# An antibody Fv against a Bacillales DUF7662 domain

Target, a DUF7662 domain-containing protein from Bacillales, possibly one domain of it: MRGEKYLQLQQFLKSNGSECITLSFGNIEMILGFKLPDSAYKYSAWWSNNIGSHTQAHSWVDAGYKTQSIQLGNQVIFKKDIIR

Starting Fv: VH: EVKLHQSGAELVNPGASVKISCKAPGYIFVDQETEWVKQRPGHGLEWIGEIDPEDGDTNYNEKFKDKATFTADTSSNTAYMQLSSLTSDDSAVYYCAKGFFKYWGQGTTVTVSS VL: DIELTQSPSSMYASLGERVTITCKASQDISNWLNWFQQKPGKSPKTLIYHATFLQDGVPSRFSGSGSGQDYSLIISSLEFEDMGIYYCLQLYSSTRTFGGGTKLELK

Co-folded model of the target and the binder:
Amino acid sequence: MRGEKYLQLQQFLKSNGSECITLSFGNIEMILGFKLPDSAYKYSAWWSNNIGSHTQAHSWVDAGYKTQSIQLGNQVIFKKDIIR
Amino acid sequence: EVKLHQSGAELVNPGASVKISCKAPGYIFVDQETEWVKQRPGHGLEWIGEIDPEDGDTNYNEKFKDKATFTADTSSNTAYMQLSSLTSDDSAVYYCAKGFFKYWGQGTTVTVSS
Amino acid sequence: DIELTQSPSSMYASLGERVTITCKASQDISNWLNWFQQKPGKSPKTLIYHATFLQDGVPSRFSGSGSGQDYSLIISSLEFEDMGIYYCLQLYSSTRTFGGGTKLELK
């Protein structure tokens, strides 16, 4: 019974609720309780909002956010996705 | 709330070994390293080391590399620390932690008799 | 190993007082620092993770600040239940290290 690997990021974003949330890579890893994979550091595509091809995207898309700005190895900006 | 459950207190003879368990909810066990910490009465906290339960990789504090051995069993969501060649200096409370120390076990007291 | 120096080693404070406890690292640890509270006979409880993030269920009177080598835990208004020993931990290095602790006593 393995849970969704990035669920704790989803829970954090849901409970935060701010319009715009900036998290460093270190912030994200501490929220998760483990290090991000090398691909998260190397490729902005890892942070794609496409939940069909990037299952980790569930952790922010299902919390109502999208990645808006990616500085690899440094920070990610999550923006509330206003879909009416 | 996440709770880690450790095995019960141990009273052991000098020179013996003891094995302490730390059980976590399955949904976090494989993804998060298990950390082990020692606390003697009146002393602070000492990091013993950690084990990655997914691949079994270990990282020991040099001070404890000849004292502690870590294992993990994914089928039972349980990590273990074995302490060997026990002396009175090994009498302490031992904690496990996970999630980069966001979650702690209740502690296991080991008493090495004289 | 990265040394963490906590100050003070012990202190007395009154109810309602603002309390500041410091942790100085021997090198830059890039906010990879957690704060814990330990009450007598209990396991450590995480208060602050990654220097400034409040752990779920921890009262908002607790906050963390700092960067680089210099970090602080702040209790904005001390309450009776806040007595205990406070520790910092760095997770920047693969060899984790704790500070020596700060004992906080009433009065």

Numbering is sequential along each chain. Antibody residues are labelled VH or VL; unlabelled residues belong to the target. All structures and outcomes here were predicted by computation, and none was measured.

The site comprised a helical stretch bearing Glu4, Lys5, Gln8 and Phe12, another running from Gly26 to Leu32, and the loop from Gly33 to Lys35. In the starting design, which served as the initial lead, CDR-H3 lay across the helix-to-loop junction, CDR-H1 reached toward Lys5 and Phe34, and VL aromatics gathered around Asn27 and Met30.

## Candidate 1

VH G26S with VH F100I was far inferior by the score, and no reliable complex emerged. VH Gly26 had made no lasting contact, whereas VH Phe100 in CDR-H3 had covered Glu29, Met30, Gly33, Phe34 and Lys35. Branched isoleucine may have been a poor substitute for that flat ring, although the serine could also have disturbed CDR-H1.

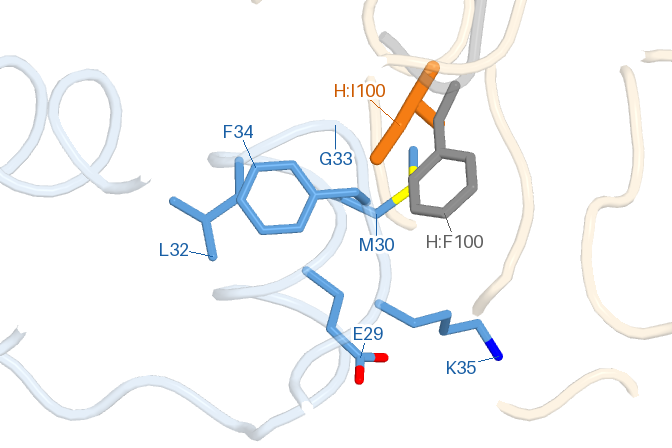
VH F100I beside Met30, Gly33 and Phe34, with the old side chain gray, the new one orange and target residues blue. The close-ups each come from a single predicted structure, whose polar contacts are dashed; only those that persist from model to model count as bonds in the text.

## Candidate 2

Pairing VH V30P with VH F100V underperformed severely in silico. The binding mode became uncertain. Valine offered even less surface than isoleucine to span Glu29 through Lys35, while proline constrained the CDR-H1 backbone at a position without steady target contact. Either could have been responsible.

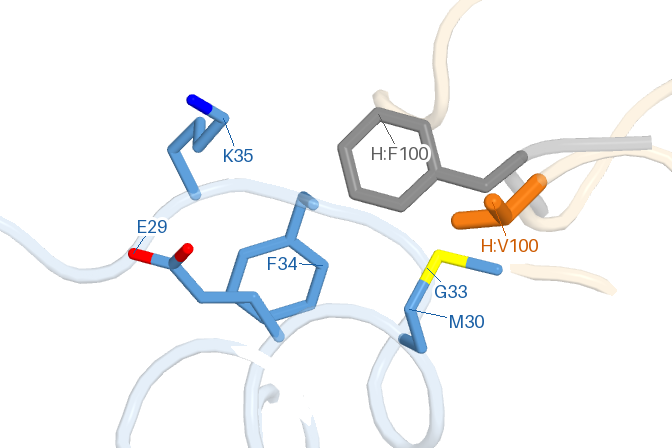
VH F100V near Glu29, Met30 and Phe34.

## Candidate 3

The VH mutations G26A, Y27F, V30I and F100W gave a greatly inferior score. The Fv could not be placed with confidence. Among the replaced CDR-H1 residues, only VH Tyr27 had even grazed the target, at Met1. Tryptophan kept VH position 100 aromatic but may have been too bulky for the junction, though its effect was not isolated.

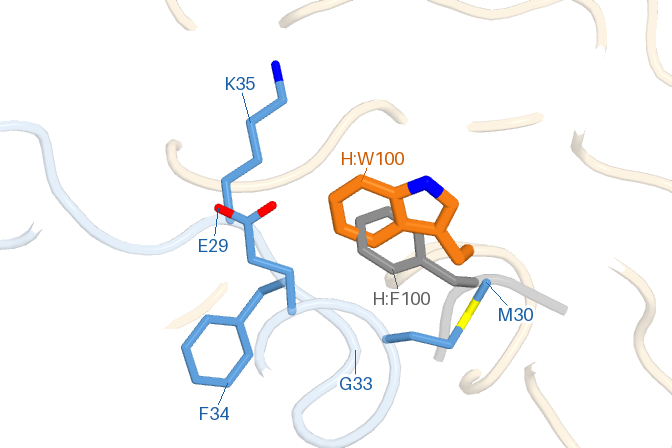
VH F100W alongside Met30, Gly33 and Lys35.

## Candidate 4

With VH G99A and VL F53W, the design underperformed by a wide margin. No dependable arrangement was found. VH Gly99 had brushed Met30 and Gly33, where even an added methyl group might crowd the interface. VL Phe53 in CDR-L2 had rested on Phe12, Leu23 and Asn27, and a larger indole may not have fitted there.

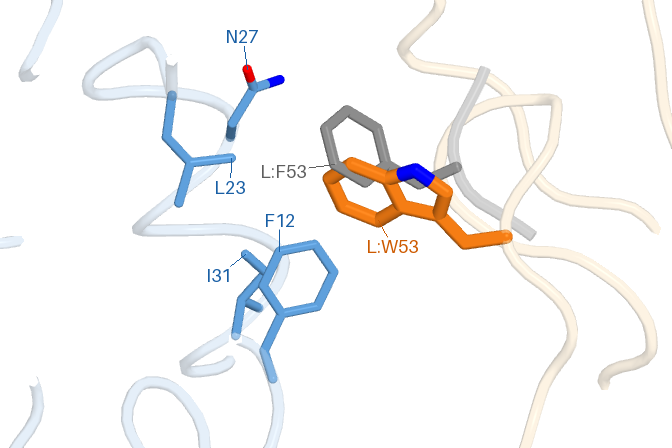
VL F53W near Phe12, Leu23 and Asn27.

## Candidate 5

VH G99L plus VL H50S proved much inferior by the score, leaving the docking unresolved. VL His50 had both lain against Gly26 and Met30 and hydrogen-bonded to Asn27. Serine could offer a polar group but little packing surface, and leucine added bulk where VH Gly99 had passed close to the target.

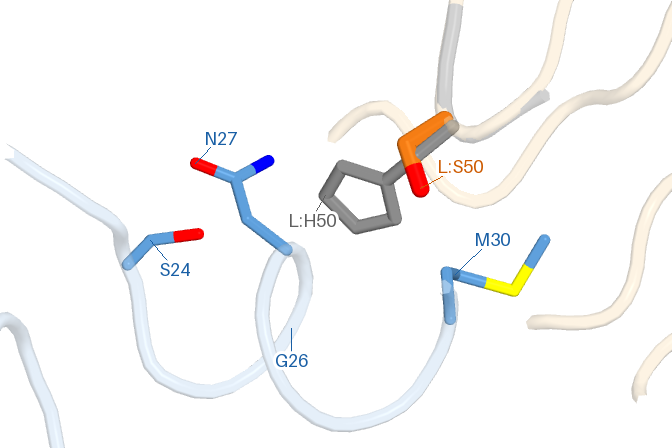
VL H50S beside Gly26, Asn27 and Met30.

## Candidate 6

Combining VH D31F and VL F53L led to heavy underperformance in silico. No trustworthy geometry resulted. VH Asp31 had leaned on Lys5 and Phe34, and phenylalanine removed all polarity beside that lysine. Leucine meanwhile shrank the side chain facing Phe12 and Leu23. This pair alone could not show which change mattered.

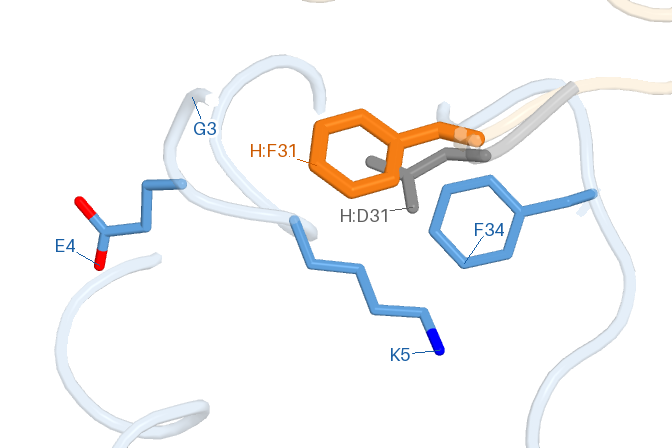
VH D31F near Glu4, Lys5 and Phe34.

## Candidate 7

VH Y27H with VL F53L outperformed the starting design in silico and became the current lead. Where VH Tyr27 had only skimmed Met1, histidine settled against Glu4, a plausible partner for its polar ring. VL Leu53 gave up Phe12 and Leu23, kept Asn27 and gained the aliphatic Ile31. Since this leucine also appeared in candidate 6, that setback probably involved VH D31F, or else the histidine compensated here.

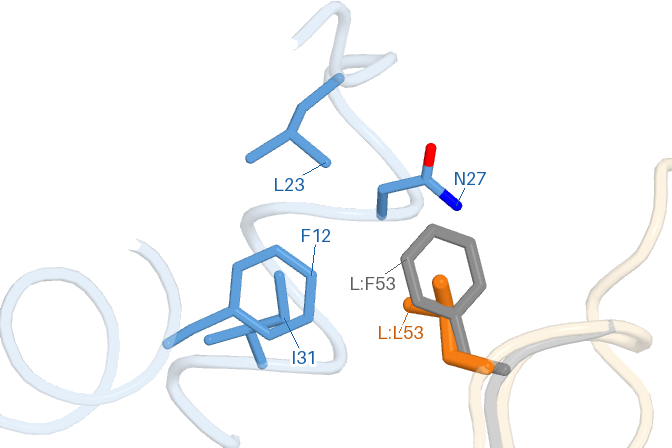
VL F53L among Phe12, Leu23, Asn27 and Ile31.

## Candidate 8

VH F29Y, D31E and Q32P, together with VL N34T, scored as far inferior to the current lead. The complex was poorly defined. VH Gln32 had hydrogen-bonded to the Leu32 backbone and lain against Gly33; proline could not donate such a bond. Glutamate also lengthened the acid beside Lys5 and Phe34. VH Phe29 had lacked steady contact, and VL Asn34 had just grazed Met30.

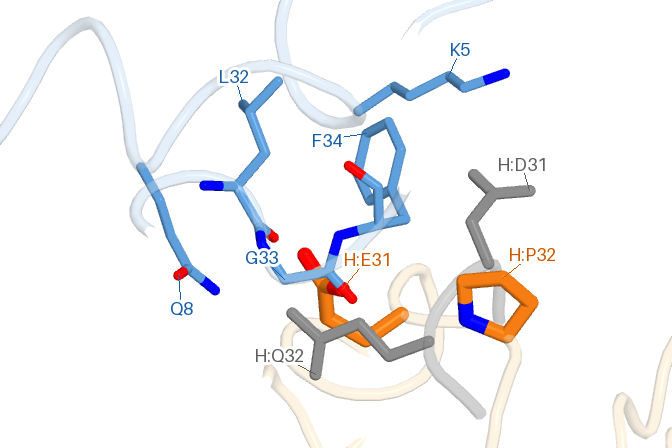
VH Q32P and VH D31E near Lys5, Leu32, Gly33 and Phe34.

## Candidate 9

The pair VH F29D and VL L53E underperformed drastically, with no credible placement on the target. Glutamate put a charge where VL Leu53 had met Asn27 and hydrophobic Ile31. VH Phe29 had no regular target partner, but this position commonly anchors CDR-H1 within its own domain, so aspartate may have unsettled the loop.

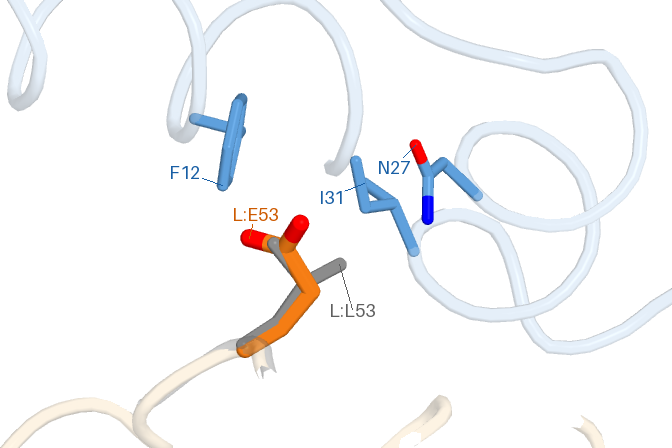
VL L53E beside Phe12, Asn27 and Ile31.

## Candidate 10

VH D31Y with VH D55N was superior by the score, and both mutations entered the current lead. VH Tyr31 retained the contacts with Lys5 and Phe34, plausibly presenting more surface to the lysine's hydrocarbon chain and the aromatic ring. VH position 55 in CDR-H2 made no steady contact before or after, but its contribution could not be excluded. The contrast with phenylalanine in candidate 6 might reflect the hydroxyl or the different surrounding sequence.

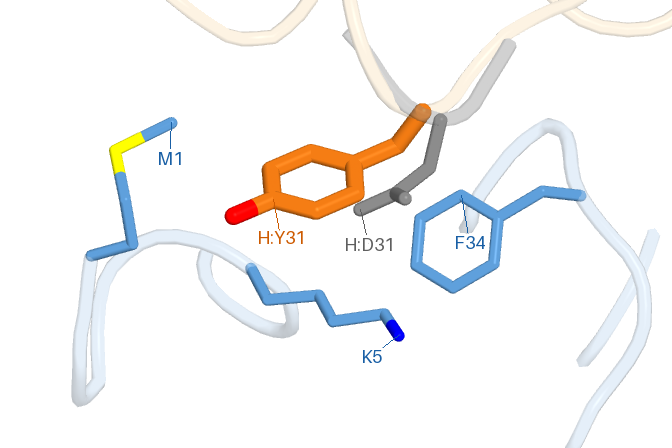
VH D31Y near Met1, Lys5 and Phe34.

## Candidate 11

Introducing VH H27R, Y31R and K102Y with VL Y49L produced a markedly inferior score. The orientation of the Fv became doubtful. The arginines replaced rings that had met Glu4, Lys5 and Phe34, and VH Arg31 risked repulsion from Lys5. Also removed were the VH Lys102 amine, hydrogen-bonded to the backbone of Met30 and Ile31, and the framework VL Tyr49 ring covering those same residues.

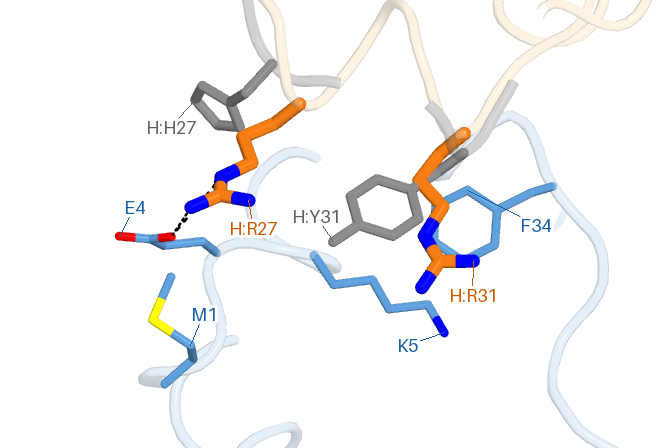
VH Y31R and VH H27R near Glu4, Lys5 and Phe34.

## Candidate 12

VH Q32L and VH G99H together underperformed badly in silico. No convincing complex formed. In the current lead, VH Gln32 hydrogen-bonded to Gln8 as well as the Leu32 backbone, which a leucine side chain could not do. Histidine may additionally have crowded the approach of VH position 99 to Met30 and Gly33.

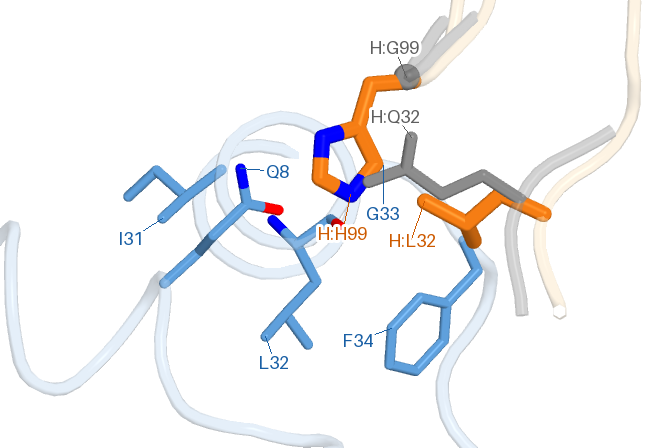
VH Q32L and VH G99H beside Gln8, Leu32 and Gly33.

## Candidate 13

A candidate carrying VH H27D, G99D, F100I and K102R was inferior by a large margin and had no well-defined binding mode. Aspartate at VH position 27 put like charge beside Glu4, while CDR-H3 lost both its glycine and the ring spanning the junction. Arginine preserved the charge and donor capacity directed at the Met30 and Ile31 backbone, making it the most conservative change chemically.

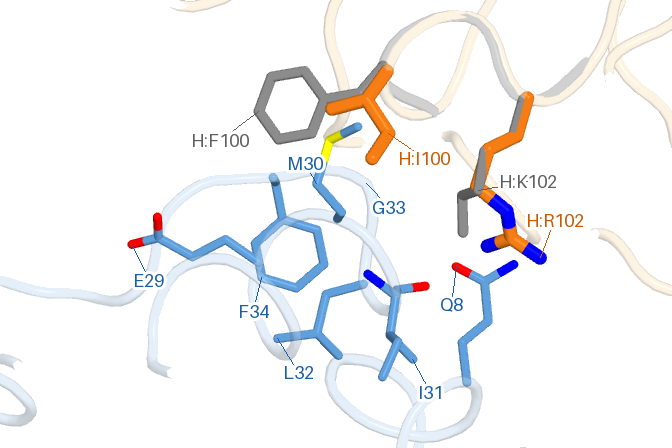
VH F100I and VH K102R near Met30, Ile31, Gly33 and Phe34.

## Candidate 14

VL N34S with VL H50T underperformed the current lead in silico. VL Ser34 still brushed Met30, and VL Thr50 kept the Asn27 hydrogen bond and Met30 contact, but lost the histidine's packing against Gly26 and Asn27. Elsewhere, the VH Tyr103 bond to Gln8 and the VL Trp32 contact with Lys35 disappeared. The smaller side chains may have let the whole Fv shift.

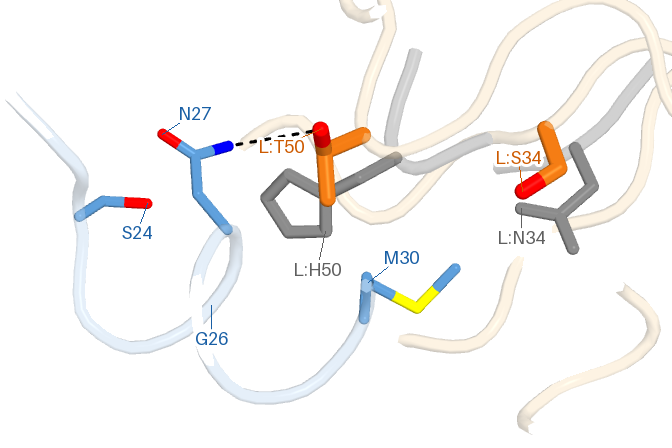
VL H50T and VL N34S near Gly26, Asn27 and Met30.

## Candidate 15

For VH K102Y with VL W32L, the score was vastly inferior, and the prediction settled on no secure position. Tyrosine again displaced the charged donor serving the Met30 and Ile31 backbone. Leucine, for its part, was unlikely to match the reach of VL Trp32 in CDR-L1 across Gly26, Glu29, Met30 and Lys35.

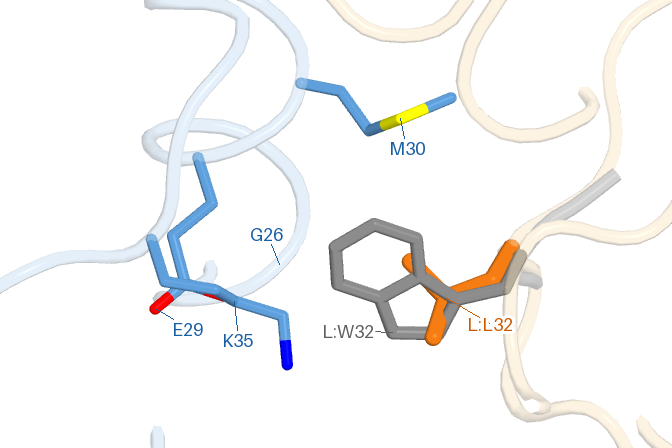
VL W32L beside Gly26, Glu29, Met30 and Lys35.

## Candidate 16

VH V30I and K102R, combined with VL L33F and Y92D, outperformed the current lead in silico and were all carried forward. VH Arg102 kept the backbone bonds to Met30 and Ile31; its guanidinium plausibly suited the carbonyls exposed at a helix end. VL Phe33 newly grazed Met30, VL Trp32 lost Gly26, and neither VH position 30 nor VL position 92 had steady contacts before or after. These small shifts did not explain the gain, though it suggested that VH V30I and K102R had not by themselves undone candidates 3 and 13.

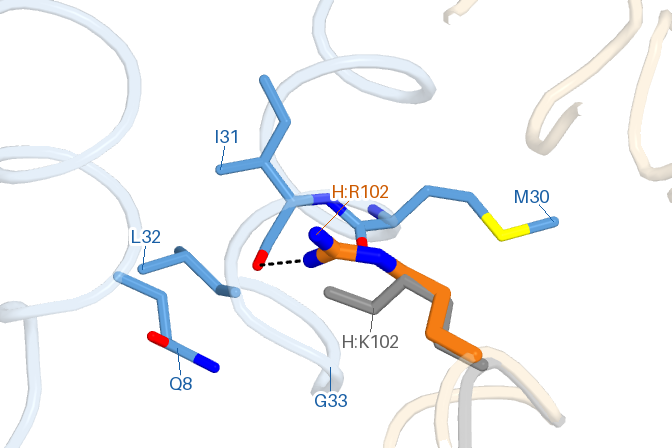
VH K102R near Gln8, Met30 and Ile31.

## Candidate 17

The VH set Y31R, Q32W, G99S and F100L underperformed the current lead sharply, yielding no reliable structure of the complex. Arginine again brought positive charge toward Lys5, and bulky tryptophan replaced the amide bonded to the Leu32 backbone. Serine added a side chain near Met30 and Gly33, while leucine removed the ring across the junction. Their individual effects could not be separated.

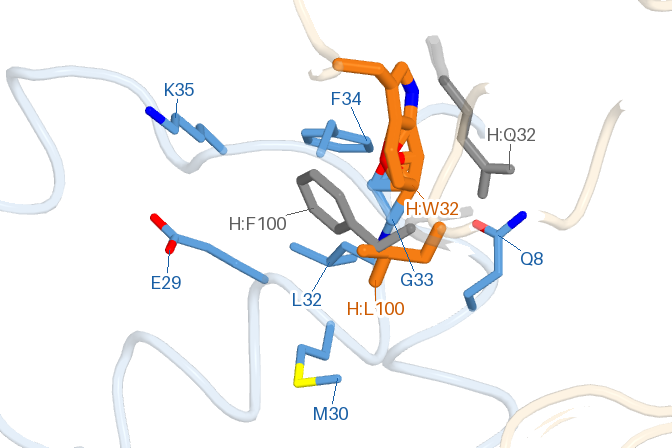
VH F100L and VH Q32W near Met30, Leu32, Gly33 and Phe34.

## The resulting design

Candidate 16 was the best overall, far superior to the starting Fv by the score and with a confidently predicted interface. It carried VH Y27H, V30I, D31Y, D55N and K102R, plus VL L33F, F53L and Y92D.

Its sequence: VH: EVKLHQSGAELVNPGASVKISCKAPGHIFIYQETEWVKQRPGHGLEWIGEIDPENGDTNYNEKFKDKATFTADTSSNTAYMQLSSLTSDDSAVYYCAKGFFRYWGQGTTVTVSS VL: DIELTQSPSSMYASLGERVTITCKASQDISNWFNWFQQKPGKSPKTLIYHATLLQDGVPSRFSGSGSGQDYSLIISSLEFEDMGIYYCLQLDSSTRTFGGGTKLELK

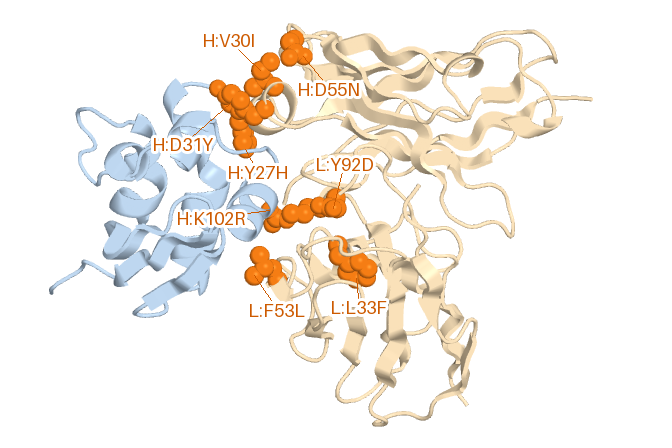
The whole complex, with the target pale blue, the Fv pale orange and side chains that differ from the start as orange spheres.

## What the target asked of a binder

The predictions favored a close fit around Met30 and the following loop. VH Phe100 covered the junction, VL Trp32, Tyr49 and Leu91 enclosed Met30, and VL His50 combined packing with a hydrogen bond to Asn27. The target's backbone was served by donors: arginine or lysine at VH position 102 for Met30 and Ile31, and VH Gln32 for Leu32. VH Tyr103 supplied a hydroxyl for Gln8.

Improvements accompanied changes at the rim, where the models favored VH His27 against Glu4, VH Tyr31 against Lys5 and Phe34, and VL Leu53 against Asn27 and Ile31.

They argued against replacing VH Phe100, Gly99 or Gln32, putting tyrosine at VH position 102, shrinking the VL aromatics around Met30, or placing like charges beside Glu4 and Lys5 or an acid beside Ile31. Because every candidate combined mutations, these preferences remained inferences from recurring patterns and modelled contacts.